Mutating a minibinder against a DUF493 protein

The target is a DUF493 domain-containing protein from an unclassified Sulfurospirillum.

Target sequence: MAISQELKLDYPCRWQYKAIVESGVDVHSLVVAILDEREFSLRPSKNSAQGKYESHTITVLVHSDDDRKTIFETLKKEEKIKFVL

Starting binder: NEEEGLSEEEQLEKGLKLAKKYKKIIENAPSDAEAMEKLIEQIKQLEDFIFEILQEASKEYHENPKPGKSLKEIIVDILKMFIKKLKKKLNQ

Computed backbone of the complex, before any changes:
Amino acid sequence: MAISQELKLDYPCRWQYKAIVESGVDVHSLVVAILDEREFSLRPSKNSAQGKYESHTITVLVHSDDDRKTIFETLKKEEKIKFVL
Amino acid sequence: NEEEGLSEEEQLEKGLKLAKKYKKIIENAPSDAEAMEKLIEQIKQLEDFIFEILQEASKEYHENPKPGKSLKEIIVDILKMFIKKLKKKLNQ
């Protein structure tokens, strides 16, 4: 029988979020505003499709479970970000 | 929307085909990153149900991460449940 265990992350650690936006959205400006003084890296989708949506990967150093979840929820609240993955 | 004018059964069959297609694409991707890129390419042609599945999977992944449980695996699990529900409705 496999033992089901909650993952315990070693903080601080790098965590990734994917922001799905409509094409043409300036994600860098949005993320700068959301993350304020926090350092992050932003990587756009590798094969920019001629489509309605784009994916951008945000990598940020998180310091706790609460920090990780708060960043996720803050990104989700941004109207120009359709989904956070 | 292309689904305007389709019967409920036709919409369910279309949804089932798409869900099976996405499950296979995601299962065969070598990483979460490649799975997401492939899925995003398809999203411009998709029903809102896939966005709902992605949102559910993302919430589980970010709020309750588990050892050895990747985002793509969570998406596959949710798609399996969704496919099962659609098959049940089609058999009623």

Every structure and binding verdict here comes from prediction, not measurement.

Is the binder carrying p.Glu37Leu and p.Lys44Arg predicted to bind more weakly than the starting design, or more strongly? More weakly, most likely. Helix 2 trades an acid for a hydrophobe and one base for another. Neither design docks convincingly, so contacts cannot explain the result. The starting design remains the parent, the best so far.

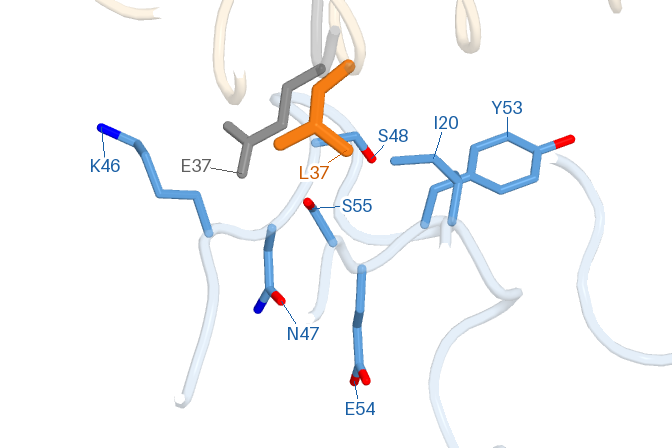
Overlay for p.Glu37Leu, with the old side chain gray, the new one orange and target residues, including Ile20 and Tyr53, blue. Each close-up shows one of several predicted models, with close polar atoms joined by dashes; the description keeps to bonds found in a majority of the models.

Is it true that p.Gln55Met would impair recognition of the target? True, recognition is predicted to suffer. A polar amide in helix 3 becomes a nonpolar thioether, but without a reliable pose the cause stays open.

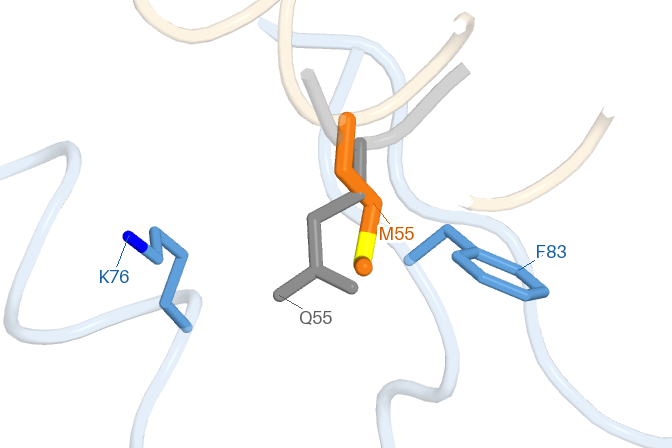
Mutation p.Gln55Met beside target Lys76 and Phe83.

Is p.Lys66Glu positive, negative or null for predicted affinity? Positive, most likely. The binder now docks credibly, although its loop residue Glu66 makes no lasting target contact. The charge reversal may act indirectly, and this variant becomes the parent.

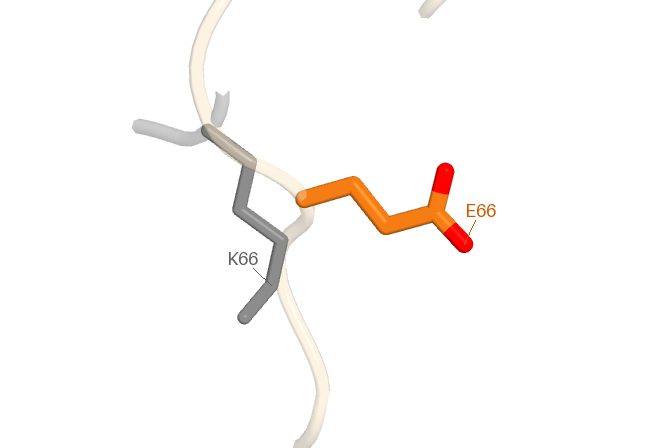
Overlay for p.Lys66Glu, with no target residue near enough to draw.

Does p.His62Gln make the binder bind better, as modelled? No, predicted binding is far worse. The parent's His62, in helix 3, rests against target Trp15 and Leu85 and hydrogen-bonds to the Leu85 backbone. With glutamine the docking becomes uncertain, suggesting that this particular parent depends on those contacts.

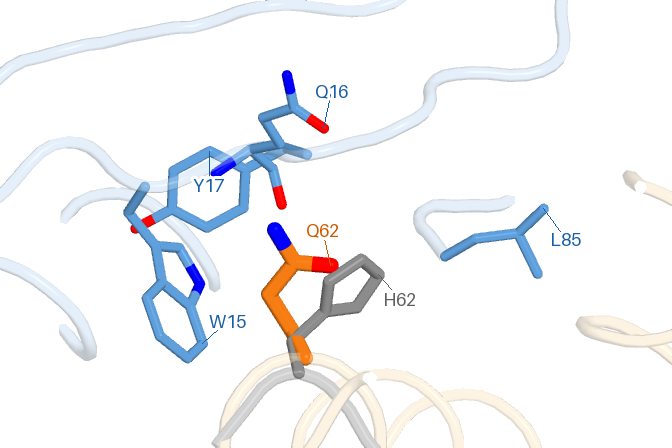
Overlay for p.His62Gln near target Trp15 and Leu85.

Is computed binding diminished by p.Leu39Ala with p.Leu71Gln? Yes, sharply. Binder Leu39 in helix 2 lies against target Phe83, while Leu71 in helix 4 only grazes target Lys18, Ser55 and Leu85. The variant has no dependable pose. Lost hydrophobic surface is a plausible cause, but this round cannot apportion blame.

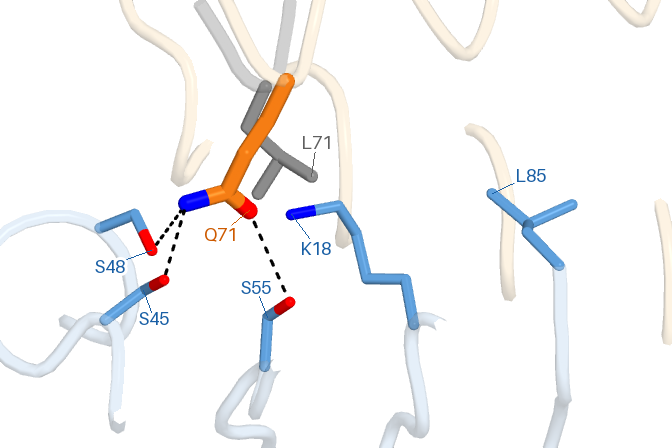
Mutation p.Leu71Gln near target Lys18, Ser55 and Leu85.

Is p.Leu39Phe expected to bind any differently from the parent? Yes, more strongly, as modelled. Leucine reaches only target Phe83, whereas phenylalanine also meets Ile20 and Leu85, probably covering this hydrophobic strand surface more fully. Among other shifts, binder Glu63 gains a salt bridge to target Lys69, while binder Lys44 and His62 lose hydrogen bonds. The mutation is kept.

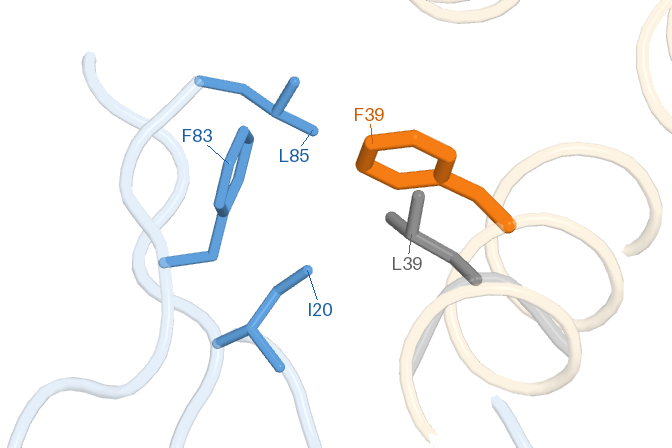
Mutation p.Leu39Phe with target Ile20, Phe83 and Leu85.

Is the p.Ser58Ala variant expected to bind more weakly than the parent, or more strongly? More weakly, most likely. Either side chain at this helix 3 position touches target Phe83, but only serine hydrogen-bonds to the backbone of target Val84. Its hydroxyl seems to help fasten the helix to that strand.

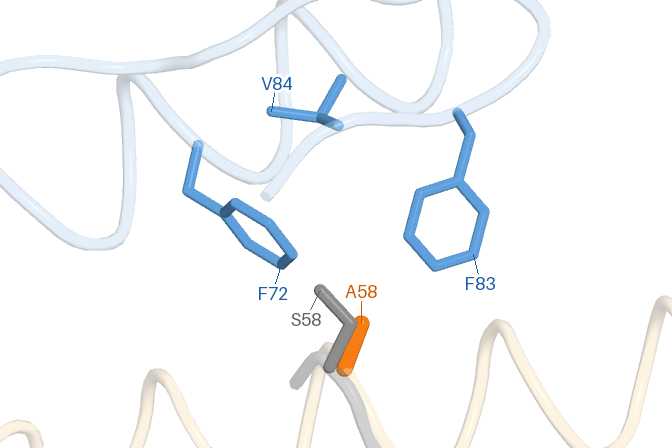
Mutation p.Ser58Ala with target Phe72, Phe83 and Val84.

The mutation p.Met36Leu would impair recognition: true or false? True, according to the prediction. In helix 2, methionine contacts target Ile20, Ser55 and Leu85. Leucine keeps Ile20 but exchanges the others for Ser48, perhaps because its branched chain lacks methionine's flexible reach.

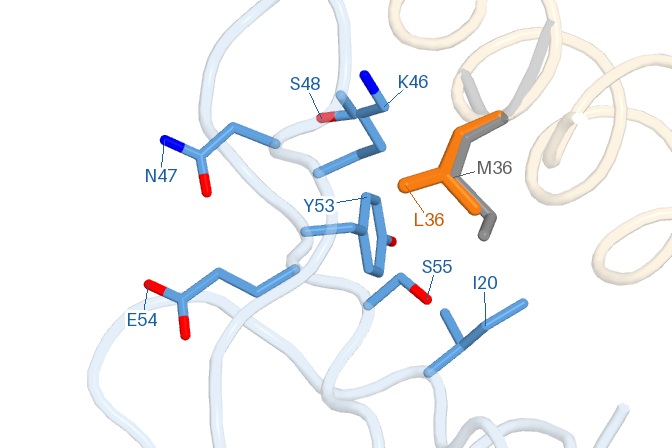
Overlay for p.Met36Leu near target Ile20, Ser48 and Ser55.

How does p.Leu54Ala rate for modelled affinity: positive, negative or null? Negative, most likely. This helix 3 residue still touches target Phe83, though a methyl group presumably covers less of the ring. Elsewhere, binder His62 regains its hydrogen bond, but Glu63 loses its salt bridge.

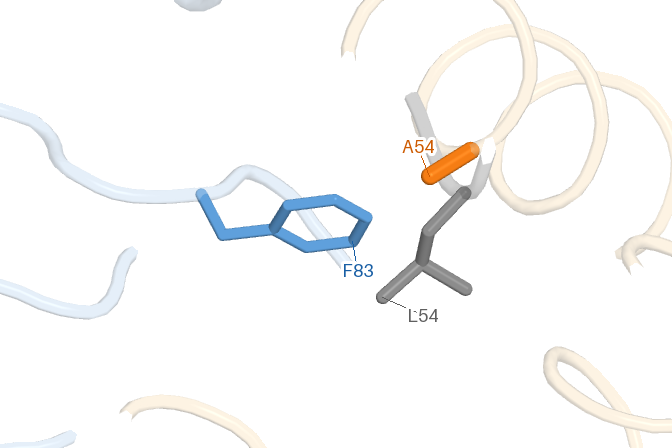
Mutation p.Leu54Ala beside target Phe83.

Do p.Phe51Tyr and p.Asn64Ser together improve predicted binding? No, it is expected to fall steeply. In helix 3, Phe51 leans on target Lys82 and Phe83; tyrosine keeps Phe83 and hydrogen-bonds to the Lys82 backbone. Binder loop residue 64 merely brushes target Glu6, and as serine Leu7 too. Burying a hydroxyl may cost more than the bond repays, but neither mutation is tested alone.

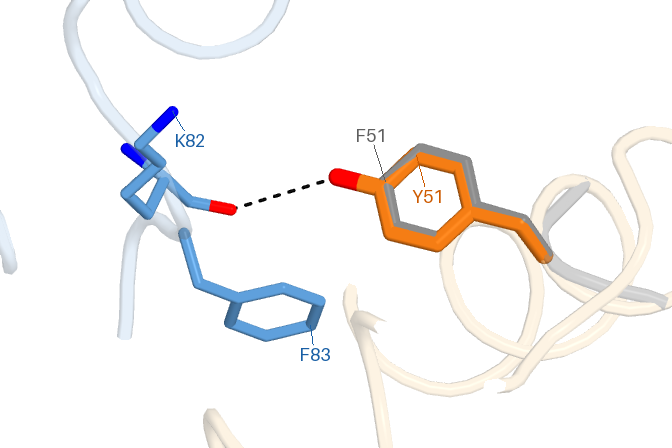
Overlay for p.Phe51Tyr near target Lys82 and Phe83.

Is computed binding diminished in the p.Leu54Met variant? Yes, it declines. Contact with target Phe83 persists, but binder Met36 loses target Leu85 and binder Phe39 loses target Ile20. Since alanine also falls short, leucine's particular shape may help seat the surrounding side chains.

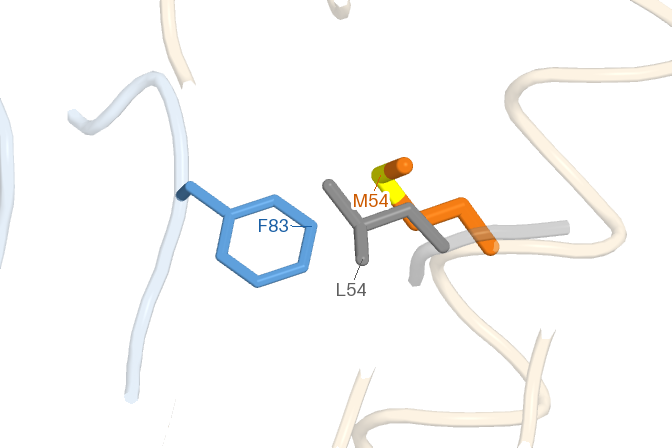
Mutation p.Leu54Met beside target Phe83.

Would p.Lys59Glu change how the binder holds the target? Yes, the predicted hold is much weaker. Lys59 in helix 3 lies along target Phe72 and forms a salt bridge with target Glu73. Glutamate would set acid against acid, which probably explains why no convincing pose remains.

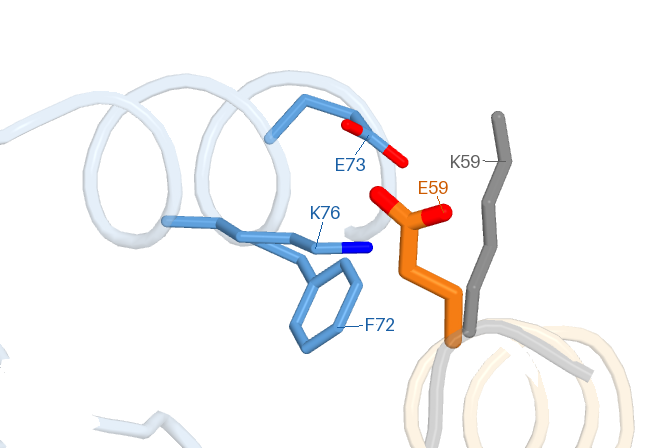
Overlay for p.Lys59Glu near target Phe72, Glu73 and Lys76.

Is the p.Phe51Leu variant predicted to bind more weakly than the parent, or more strongly? More strongly, most likely. Leucine keeps target Phe83 but lets go of Lys82. Binder Gln55 and His62 gain hydrogen bonds to the backbone of target Val84 and Leu85, respectively, though binder Glu63 loses its salt bridge. A smaller hydrophobe may let helix 3 settle against the strand. This variant becomes the parent.

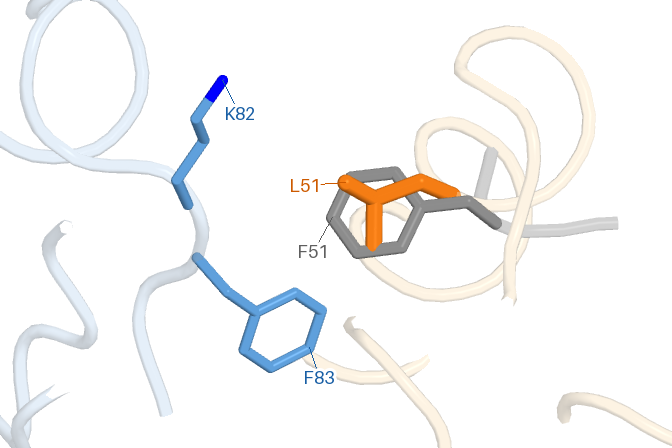
Mutation p.Phe51Leu with target Lys82 and Phe83.

Is it true that p.Phe39Asp would impair recognition? True, and the predicted loss is large. Aspartate gives up packing against target Phe83 and Leu85 for a salt bridge with Lys18, while binder Met36 and Ile40 lose target Ile20. The charge pair apparently cannot replace hydrophobic burial.

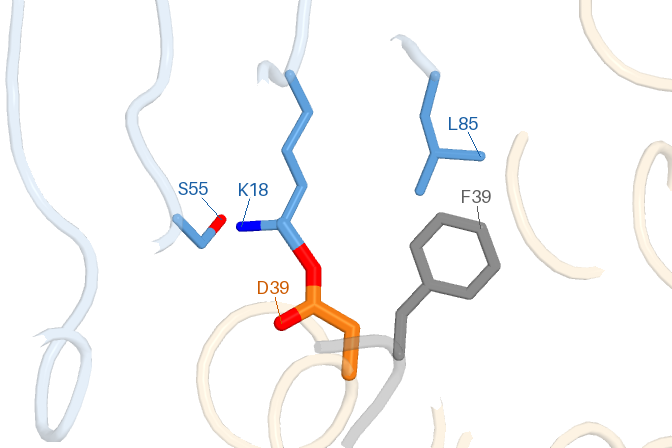
Overlay for p.Phe39Asp near target Lys18, Ser55 and Leu85.

Is p.Phe39Tyr with p.His62Val positive, negative or null for expected affinity? Strongly negative, most likely. In the parent, both residues touch target Leu85, with Phe39 also meeting target Phe83 and His62 target Arg68 and Phe72. The variant cannot be placed reliably. A hydroxyl on the hydrophobic patch, valine's lack of side-chain hydrogen bonding, or both could be responsible.

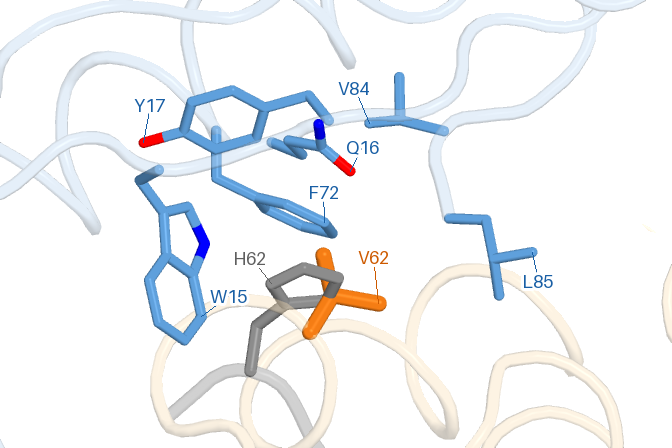
Overlay for p.His62Val near target Trp15, Phe72 and Leu85.

Is p.His62Lys predicted to make the binder bind better? No, modelled binding is worse. Lysine reaches target Trp15 and the Gln16 backbone and still touches Leu85, but gives up Phe72 and the hydrogen bonds to Arg68 and Leu85. Binder Phe39 and Ile75 also lose target Leu85, so the new contacts seem a poor trade.

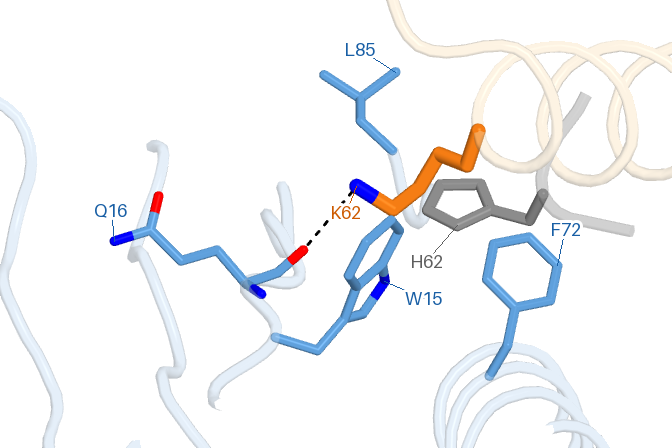
Mutation p.His62Lys with target Trp15, Gln16, Phe72 and Leu85.

Is modelled binding diminished by p.Gln42Met with p.His62Gln? No, it is predicted to be enhanced, and both mutations are kept. Binder residue 42, in helix 2, makes no persistent target contact in either form. Gln62 keeps target Phe72 and its own backbone bond to target Arg68, leaves Leu85, and adds another hydrogen bond to Arg68. The same mutation fares badly in the fourth round, so Phe39, Leu51 or Met42 presumably changes what suits this binder position.

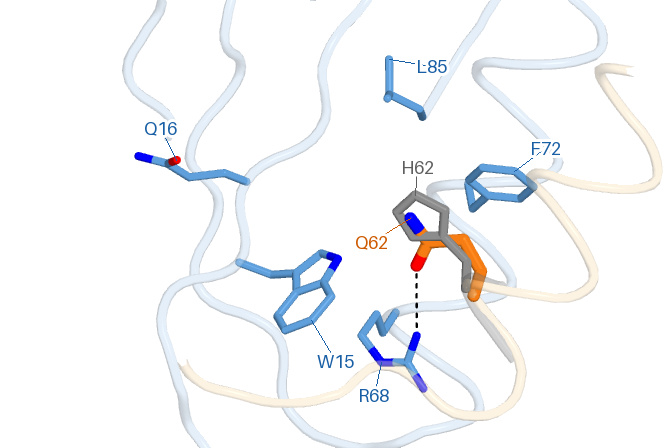
Mutation p.His62Gln with target Arg68, Phe72 and Leu85.

Is p.Lys44Ala with p.Ile83Lys expected to bind any differently from the parent? Yes, more strongly, by prediction, and both are kept. Binder residue 44 touches target Tyr53 before and after, while binder residue 83 in helix 4 has no stable target partner. Binder Met36 regains target Ile20, but the contacts do not reveal which mutation helps.

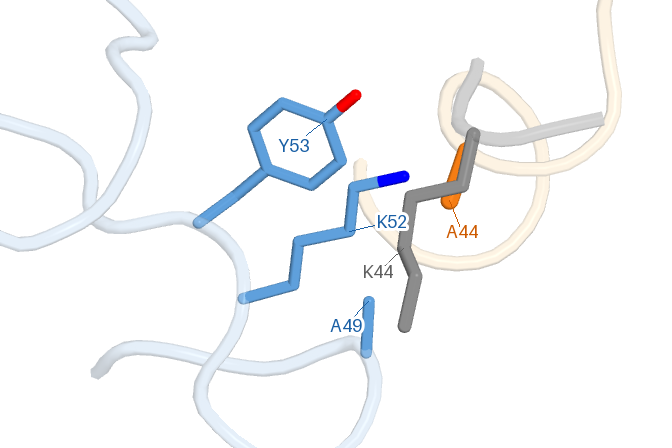
Mutation p.Lys44Ala near target Ala49, Lys52 and Tyr53.

That variant is the best overall, with far better predicted binding than the start and a confidently modelled interface. It carries p.Leu39Phe, p.Gln42Met, p.Lys44Ala, p.Phe51Leu, p.His62Gln, p.Lys66Glu and p.Ile83Lys.

Final binder: NEEEGLSEEEQLEKGLKLAKKYKKIIENAPSDAEAMEKFIEMIAQLEDFILEILQEASKEYQENPEPGKSLKEIIVDILKMFKKKLKKKLNQ

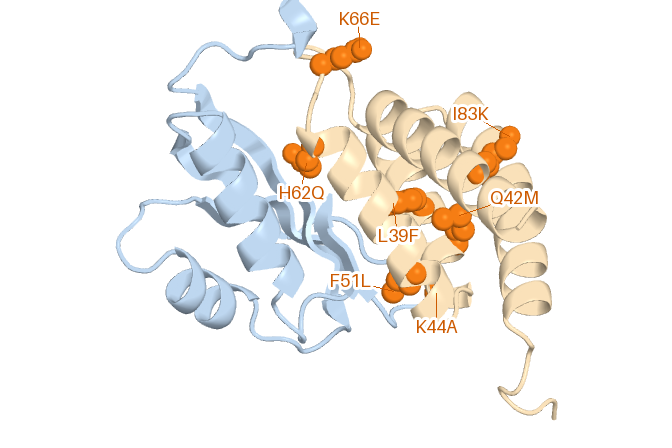
The final complex, with the target pale blue, the binder pale orange and side chains that differ from the start as orange spheres.

The predictions favor hydrophobic cover for the target's strand residues Ile20, Tyr53, Phe83 and Leu85, supplied by binder Met36, Phe39, Ile40, Ile43, Ala44, Leu54 and Ile78. Shape matters: flexible methionine does best at 36, phenylalanine at 39, and leucine at both 54 and 51, the latter ending up against target Lys82.

They also favor polar anchors along helix 3. Binder Gln55 and Ser58 hydrogen-bond to the target's Val84 backbone, Lys59 and Glu63 pair with target Glu73 and Lys69, and Gln62 bonds to target Arg68, though glutamine is favored only alongside the later mutations. They argue against an acid at binder position 39 or 59, removing the hydroxyl at 58, and giving up hydrophobic packing merely to gain a hydrogen bond or salt bridge.